# Side-chain swaps in a nanobody against a Macrococcus DUF1871 protein

An aspartate on a loop, ringed by polar and basic groups from the binder, distinguishes the site studied here on a DUF1871 family protein from Macrococcus. The rest of the site mixes further acidic residues with a hydrophobic patch of phenylalanine and methionine.

The target sequence is: MNAAFNIELYKLLADWNPMDFEDKTMADQEIYDCMDIIHQKKEREETIHDIQSVYQYAFDKAPAYDEVARILNQVEQLNQTCEI

The starting nanobody (VHH) is: ELQLVESGGGLVQAGGSLTVSCAASGFTLSEERVGWSRQAPGKERELVAMITKTGSKAYADTVEGRFTISRDNAKNTLYLQMNSLKPEDTAMYYCVAYIYDDDSPPYPPNKYWGQGTQVTVSG

This is the structural model for those sequences.
């Protein structure tokens, strides 16, 4: 599940833009890598570190742990749109 | 076989200019995201410039406004024009390419490096 969720997940990660690229498509490959990590549904701690590693490998720097944790909260909200 | 060969490094006075080049073989440079990283002794590696296959460019804050990345697709060559050079720009400069193999998992991409070319800024 499903193409609609993946479209919204891509938009969320692109808008996040933790490297502050003027052209957000500069990191499209890393966004897709992060989407695959999220779809693996590993433990939250491991998912955070895996996402940090994507950016560290590609760009020689990574978003802070708390920054990644915040974006994952938004991903959870996207999954649970009716839940509050 | 995939190769990246940097050249054009040298000694230059502060405030001067230098262009370094990266000749690519074994892949089409314009179809990949490519860039320049640098590393000075005792320091962490720093990605300083990157260009995508659509021509979008990004620069590290430390070099923005002074460095320009470009490519010549006919020659399969990547360039970094460095202006207003400072002693802090002294480093080994590496061409980098981000290539996914058809036979590899998508993560992480293969990141390829050249041997580097030394840029030394005096004064």
């Amino acid at each position: 599940m499903n193409a609609a969720f993946n479209i919204e997940l891509y938009k969320l990660l692109a808008d996040w833009n933790p490297m502050d690229f003027e052209d957000k498509t500069m990191a499209d490959q890393e966004i897709y890598d992060c989407m695959d990590i999220i779809h693996q549904k590993k433990e939250r701690e491991e998912t955070i570190h895996d996402i940090q590693s994507v950016y560290q490998y590609a760009f020689d720097k990574a978003p802070a742990y708390d920054e990644v944790a915040r974006i994952l909260n938004q991903v959870e909200q996207l999954n649970q749109t009716c839940e509050i | 076989e995939l190769q990246l060969v940097e050249s054009g490094g040298g000694l230059v006075q502060a405030g001067g200019s230098l262009t370094v080049s990266c000749a690519a073989s074994g892949f089409t440079l314009s179809e990949e995201r490519v860039g320049w990283s640098r590393q000075a002794p005792g320091k962490e590696r720093e990605l300083v410039a990157m260009i995508t296959k659509t021509g979008s460019k990004a620069y590290a804050d430390t070099v923005e406004g002074r460095f320009t990345i470009s490519r010549d697709n006919a020659k399969n060559t990547l360039y970094l024009q460095m202006n207003s050079l400072k002693p802090e720009d002294t480093a080994m400069y590496y061409c980098v390419a981000y290539i996914y193999d058809d036979d590899s998992p998508p993560y992480p991409p293969n990141k390829y490096w050249g041997q580097g070319t030394q840029v030394t800024v005096s004064g």

All structures here are predicted, and the binding outcomes are computed from their interfaces rather than measured. Numbering runs sequentially along each chain, without an antibody scheme, and residues belong to the binder unless marked as the target's. Each mutant is made from the running best, initially the starting design.

## 1. Positions 50 and 58

In simulations of the complex, the mutant with methionine 50 to valine and alanine 58 to serine is predicted to bind less favorably than the running best. In CDR2, Met50 rests against target Phe21, Met26 and Phe59, while Ala58 touches target Phe21. The mutant cannot be placed reliably, but a shorter side chain and a more polar one plausibly cover this hydrophobic patch less well.

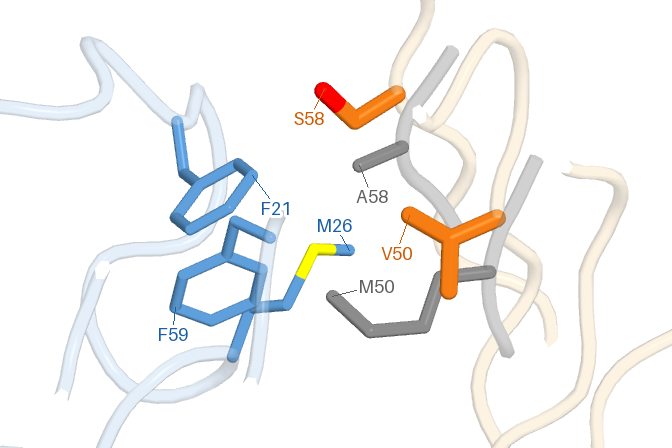
Methionine 50 to valine and alanine 58 to serine, with old side chains in gray, new ones in orange, and target Phe21, Met26 and Phe59 in blue. These views use one predicted model apiece and draw its polar contacts as dashes; the text counts only contacts that most of the models share.

## 2. Positions 33 and 109

With arginine 33 to isoleucine and proline 109 to methionine, the binder is predicted to grip the target far less tightly. Arg33, in CDR1, forms a salt bridge with target Glu30 and a hydrogen bond to the backbone of target Met26. Pro109, in CDR3, bonds through its backbone to target Tyr57. No dependable pose emerges. Isoleucine can make neither of arginine's polar contacts, which may explain the loss, although the swaps are not separated.

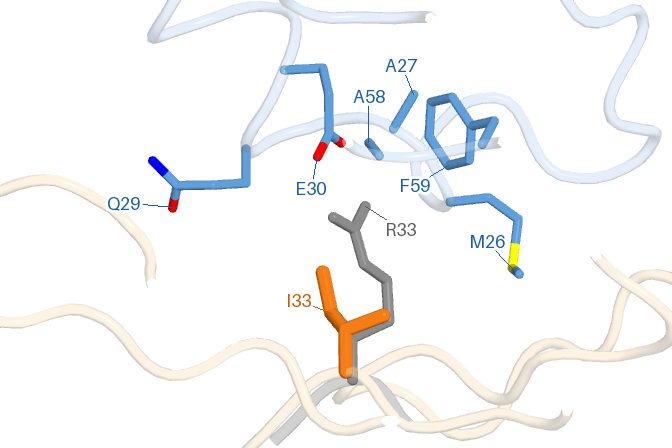
Arginine 33 to isoleucine, overlaid on the earlier pose near target Met26 and Glu30.

## 3. Positions 33, 50 and 111

Arginine 33 to methionine, methionine 50 to tyrosine and lysine 111 to histidine are expected to render the binder far less potent at binding. Lys111, in CDR3, packs against and hydrogen-bonds with target Tyr57 and pairs with target Asp60. The mutant thus gives up positive charges facing acidic residues while putting a bulky ring at the hydrophobic patch. Its placement is uncertain, and any of these changes could contribute.

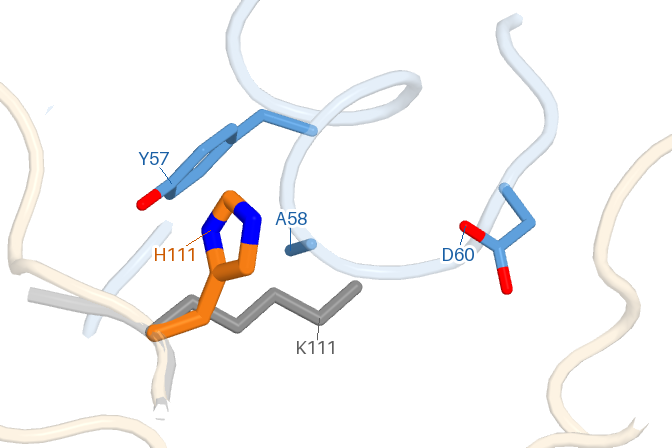
Lysine 111 to histidine, overlaid on the earlier pose beside target Tyr57, Ala58 and Asp60.

## 4. Positions 52, 58 and 109

In simulation, the mutant with threonine 52 to phenylalanine, alanine 58 to valine and proline 109 to leucine is predicted to bind about as favorably as the running best. In CDR2, Thr52 touches target Met26, whereas Phe52 also reaches target Phe21 and Phe59. Val58 adds contact with target Met26, and Leu109 keeps the backbone bond while meeting target Gln29. However, Met50 leaves target Phe21 and Met26, and Arg33 loses its hydrogen bond, so gains and losses may cancel. The swaps are not kept.

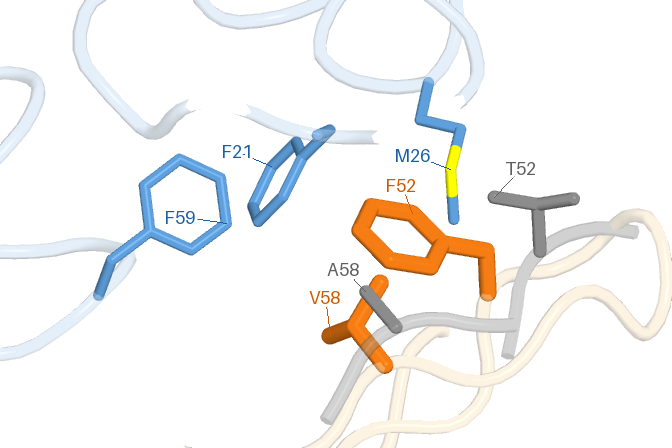
Threonine 52 to phenylalanine and alanine 58 to valine, with target Phe21, Met26 and Phe59.

## 5. Positions 57, 100 and 107

The form carrying lysine 57 to tryptophan, tyrosine 100 to arginine and tyrosine 107 to asparagine is predicted to grip about as tightly as the running best. Position 57, in CDR2, only grazes target Met26 either way. In CDR3, Arg100 trades tyrosine's hydrogen bond and packing with target Gln29 for a salt bridge to target Asp33, which Asn107 scarcely reaches although Tyr107 packs there. Pro108 and Pro109 lose contacts with target Tyr57, perhaps offsetting the new bridge. The running best stands.

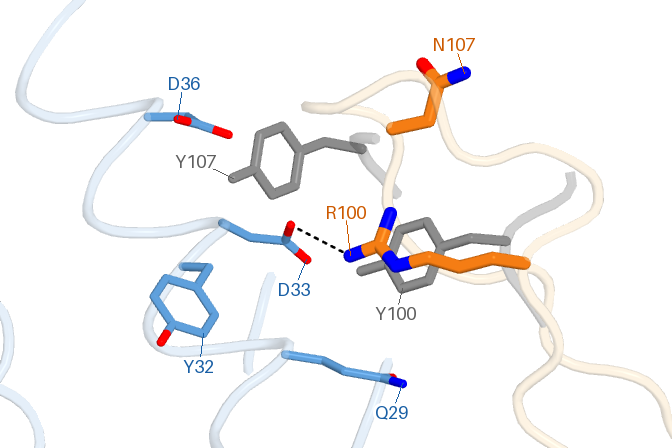
Tyrosine 107 to asparagine and tyrosine 100 to arginine, near target Gln29, Tyr32 and Asp33.

## 6. Positions 58, 100 and 111

Alanine 58 to lysine, tyrosine 100 to leucine and lysine 111 to glycine are predicted to make a far less potent binder. The model finds no convincing arrangement. Glycine cannot supply the salt bridge to target Asp60, leucine cannot replace tyrosine's hydrogen bond to target Gln29, and Lys58 would bring charge beside target Phe21, so several explanations remain open.

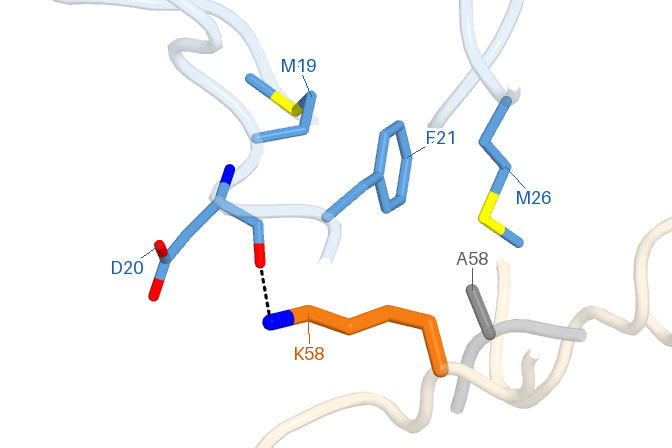
Alanine 58 to lysine, with target Met19, Asp20, Phe21 and Met26.

## 7. Positions 100 and 107

In the modelled complex, the mutant with tyrosine 100 to tryptophan and tyrosine 107 to phenylalanine binds about as favorably as the running best. Trp100 still lies against target Gln29, without the hydrogen bond. Phe107 stays on target Asp33 and adds target Val54, while Ala58 gains target Met26. Neither tyrosine hydroxyl appears essential, but the swaps are not carried forward.

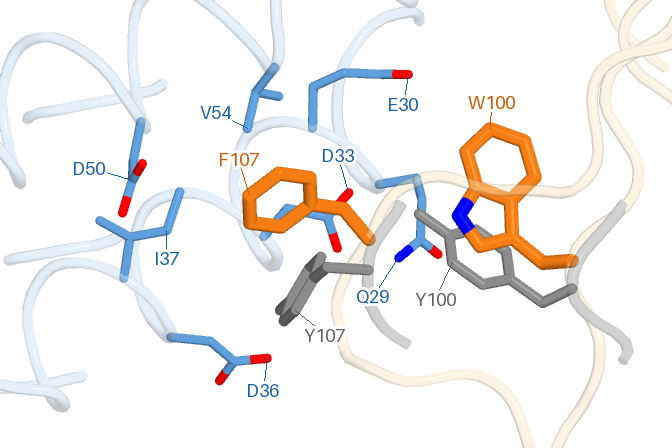
Tyrosine 107 to phenylalanine and tyrosine 100 to tryptophan, near target Gln29, Asp33 and Val54.

## 8. Positions 109 and 111

With proline 109 to tyrosine and lysine 111 to glutamate, the binder is expected to grip less tightly. Both original residues bond to target Tyr57, and the mutant's contacts cannot be assigned with confidence. Glutamate would put a negative charge where lysine pairs with target Asp60, making repulsion a reasonable inference, though the larger residue at 109 may also matter.

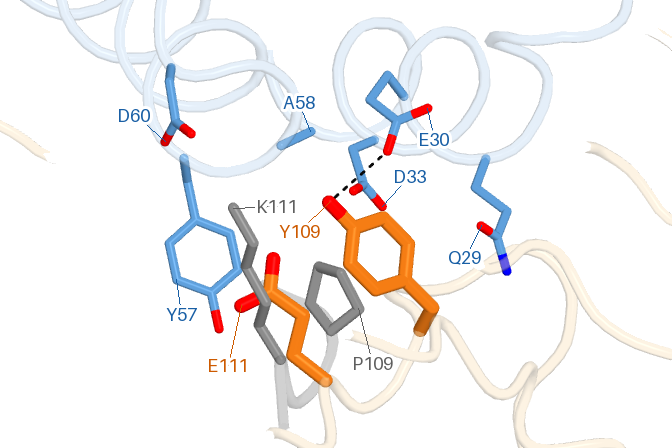
Proline 109 to tyrosine and lysine 111 to glutamate, near target Gln29, Tyr57 and Asp60.

## 9. Positions 33 and 56

Arginine 33 to serine and serine 56 to asparagine leave the binder far less potent in the prediction. Ser56, in CDR2, hydrogen-bonds to target Asp23, as asparagine could in principle, whereas serine at 33 has neither the reach nor the charge to pair with target Glu30. The arginine's removal is therefore the likelier cause, though no trustworthy pose confirms it.

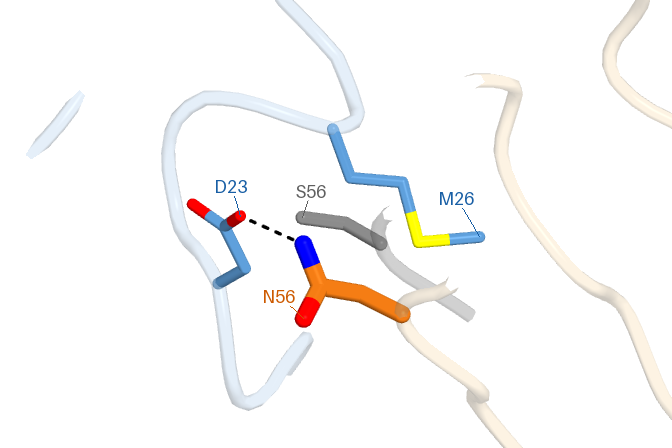
Serine 56 to asparagine, beside target Asp23 and Met26.

## 10. Positions 58 and 107

Simulated with the target, the mutant with alanine 58 to valine and tyrosine 107 to glutamate is expected to bind less favorably than the running best. Its geometry is unresolved. Valine is accommodated beside target Phe21 in mutant 4, so suspicion falls on Glu107, which replaces a ring lying against target Asp33 with a charge that should repel it.

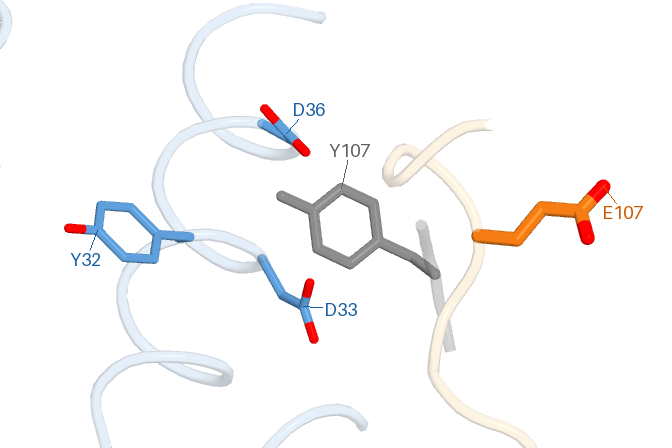
Tyrosine 107 to glutamate, with target Tyr32, Asp33 and Asp36.

## 11. Positions 33, 98 and 100

Together, arginine 33 to valine, tyrosine 98 to valine and tyrosine 100 to alanine give a much looser predicted grip. Tyr98, in CDR3, packs against target Ala58 and bonds to its backbone. The small nonpolar replacements cannot reproduce that bond or those to target Met26, Gln29 and Glu30. Without a settled pose, this mutant alone cannot show which loss matters most.

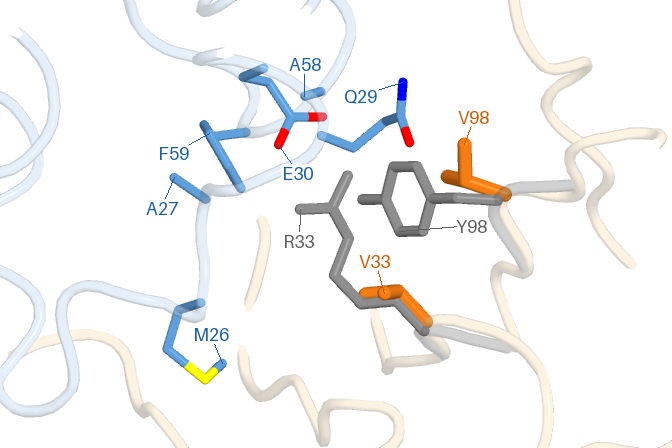
Arginine 33 to valine and tyrosine 98 to valine, overlaid on the earlier pose near target Met26, Glu30 and Ala58.

## 12. Positions 98 and 100

Tyrosine 98 to valine and tyrosine 100 to serine are expected to leave the binder about equally potent. Val98 makes no lasting contact, Ser100 only brushes target Gln29, and Tyr107 comes away from target Asp33. These contacts thus seem dispensable, which points to Arg33 as the main loss in mutant 11. The swaps are not retained.

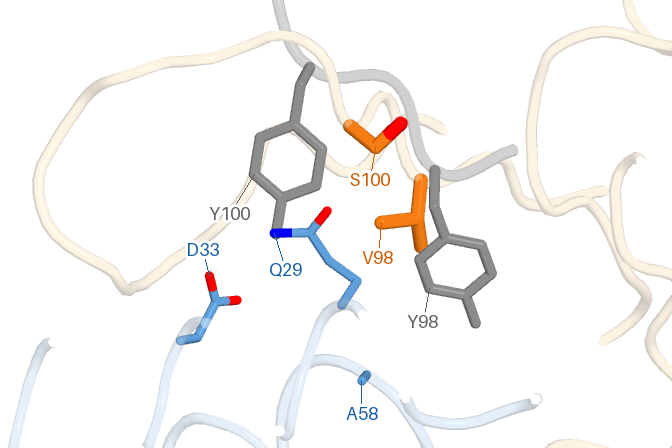
Tyrosine 100 to serine and tyrosine 98 to valine, with target Gln29, Asp33 and Ala58.

## 13. Positions 50 and 100

In simulation, the mutant with methionine 50 to threonine and tyrosine 100 to isoleucine is predicted to bind less favorably than the running best. It has no well-defined pose. Since position 100 accepts quite different residues in other mutants, the likelier explanation is that threonine, like valine earlier, is too short to span target Phe21, Met26 and Phe59.

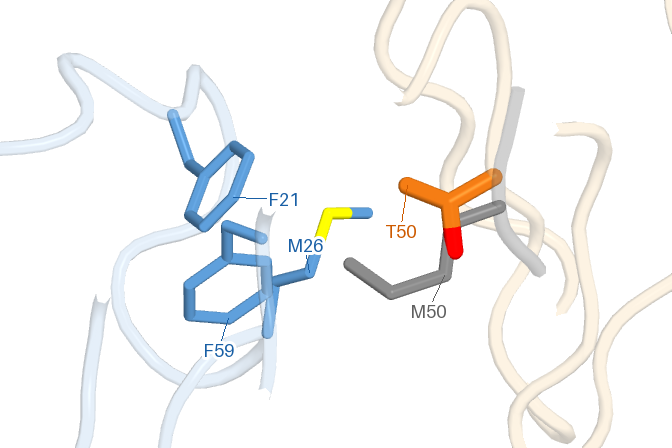
Methionine 50 to threonine, with target Phe21, Met26 and Phe59.

## 14. Positions 52, 100 and 108

The form with threonine 52 to lysine, tyrosine 100 to arginine and proline 108 to arginine is predicted to grip the target more tightly. Lys52 preserves the packing against target Met26 and adds a salt bridge to target Asp23 and hydrogen bonds to target Thr25, including its backbone. Arg100 and Arg108 lie against target Gln29 and Tyr57 respectively, although position 100 loses its hydrogen bond and Lys111 loses its backbone bond to target Tyr57. Lys52 offers the most visible explanation, but all the added positive charges could suit this acidic surface. This mutant becomes the running best.

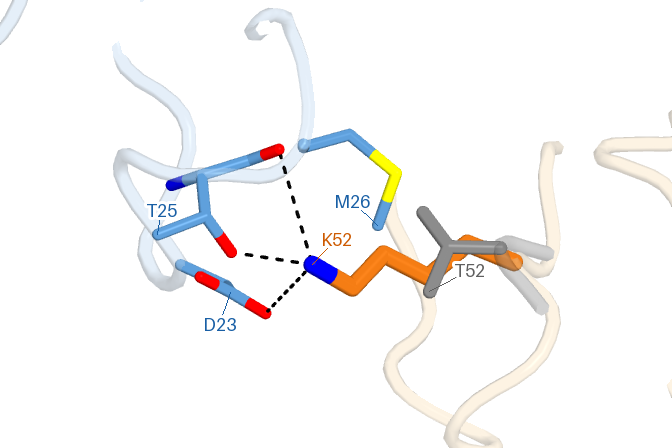
Threonine 52 to lysine, beside target Asp23, Thr25 and Met26.

## 15. Positions 57 and 105

Lysine 57 to threonine and proline 105 to arginine are predicted to render the binder more potent than the new running best. The contacts do not explain why. Thr57, like the lysine, hardly meets target Met26, position 105 in CDR3 has no persistent partner before or after, and Pro109 loses its backbone bond to target Tyr57. Both swaps are carried forward.

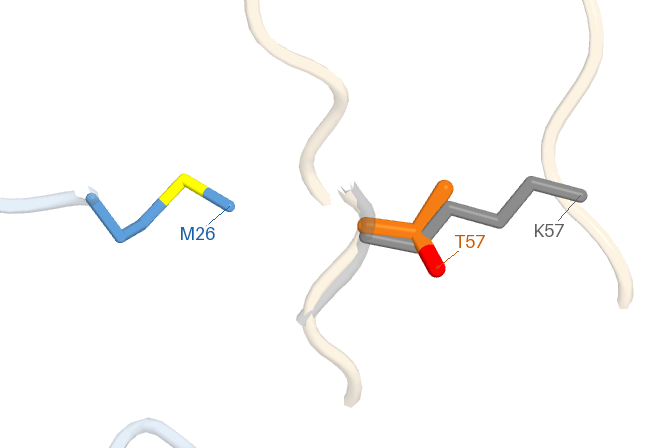
Lysine 57 to threonine, near target Met26.

## 16. Positions 58 and 111

In the modelled complex, the mutant with alanine 58 to valine and lysine 111 to glutamine is expected to bind far less favorably than the running best. Val58 touches target Phe21 and Met26 as alanine does. Gln111 keeps packing and a hydrogen bond at target Tyr57, but loses other hydrogen bonds to target Tyr57 and Ala58 and the salt bridge to target Asp60. Elsewhere, Glu64 nears the like-charged target Glu22, Ser56 stops packing against target Asp23, and Arg33 gains packing with target Met26. The missing lysine charge is a likely cause, though it is not tested alone.

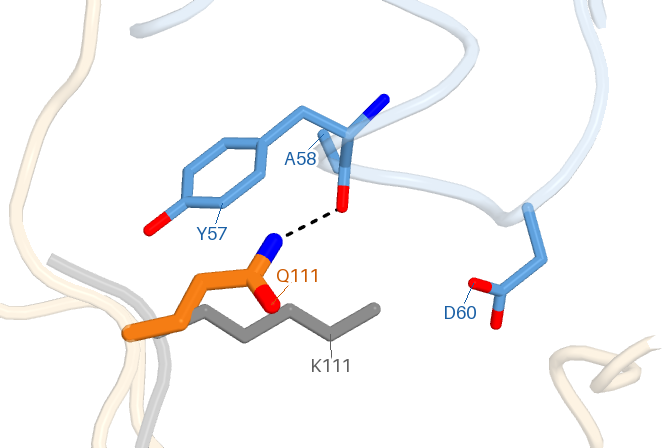
Lysine 111 to glutamine, with target Tyr57, Ala58 and Asp60.

## What the predictions favor

The best design overall is mutant 15, which combines threonine 52 to lysine, lysine 57 to threonine, tyrosine 100 to arginine, proline 105 to arginine and proline 108 to arginine. It is predicted to bind far more favorably than the start, with moderate confidence in its interface.

Its sequence is: ELQLVESGGGLVQAGGSLTVSCAASGFTLSEERVGWSRQAPGKERELVAMIKKTGSTAYADTVEGRFTISRDNAKNTLYLQMNSLKPEDTAMYYCVAYIRDDDSRPYRPNKYWGQGTQVTVSG

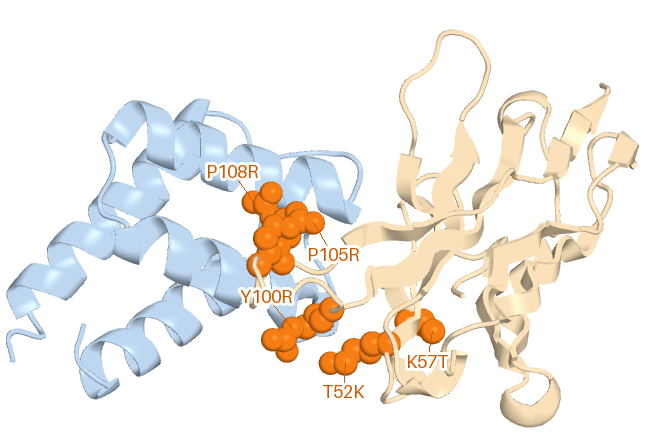
The whole final complex, with the target pale blue, the binder pale orange and side chains that differ from the start as orange spheres.

The predictions favor long, positively charged side chains facing the target's acidic residues. Arg33 pairs with target Glu30 and Lys111 with target Asp60, and every mutant replacing either fares worse, though always alongside other swaps. Framework residues Ser37, Arg45 and Leu47 also engage target Asp60 but remain untested. In the final model, Lys52 pairs with target Asp23, and Arg108 now pairs with target Asp33.

At the patch of target Phe21, Met26 and Phe59, the models favor a long, flexible, hydrophobic Met50 beside a small nonpolar residue at 58. Positions 98 and 100 appear more permissive, and added hydrophobic bulk at 52 or 100 brings no clear gain in the combinations tried. The changes to avoid, on these predictions, are removing the charge at 33 or 111, shortening Met50, and placing an acidic side chain at 107 or 111.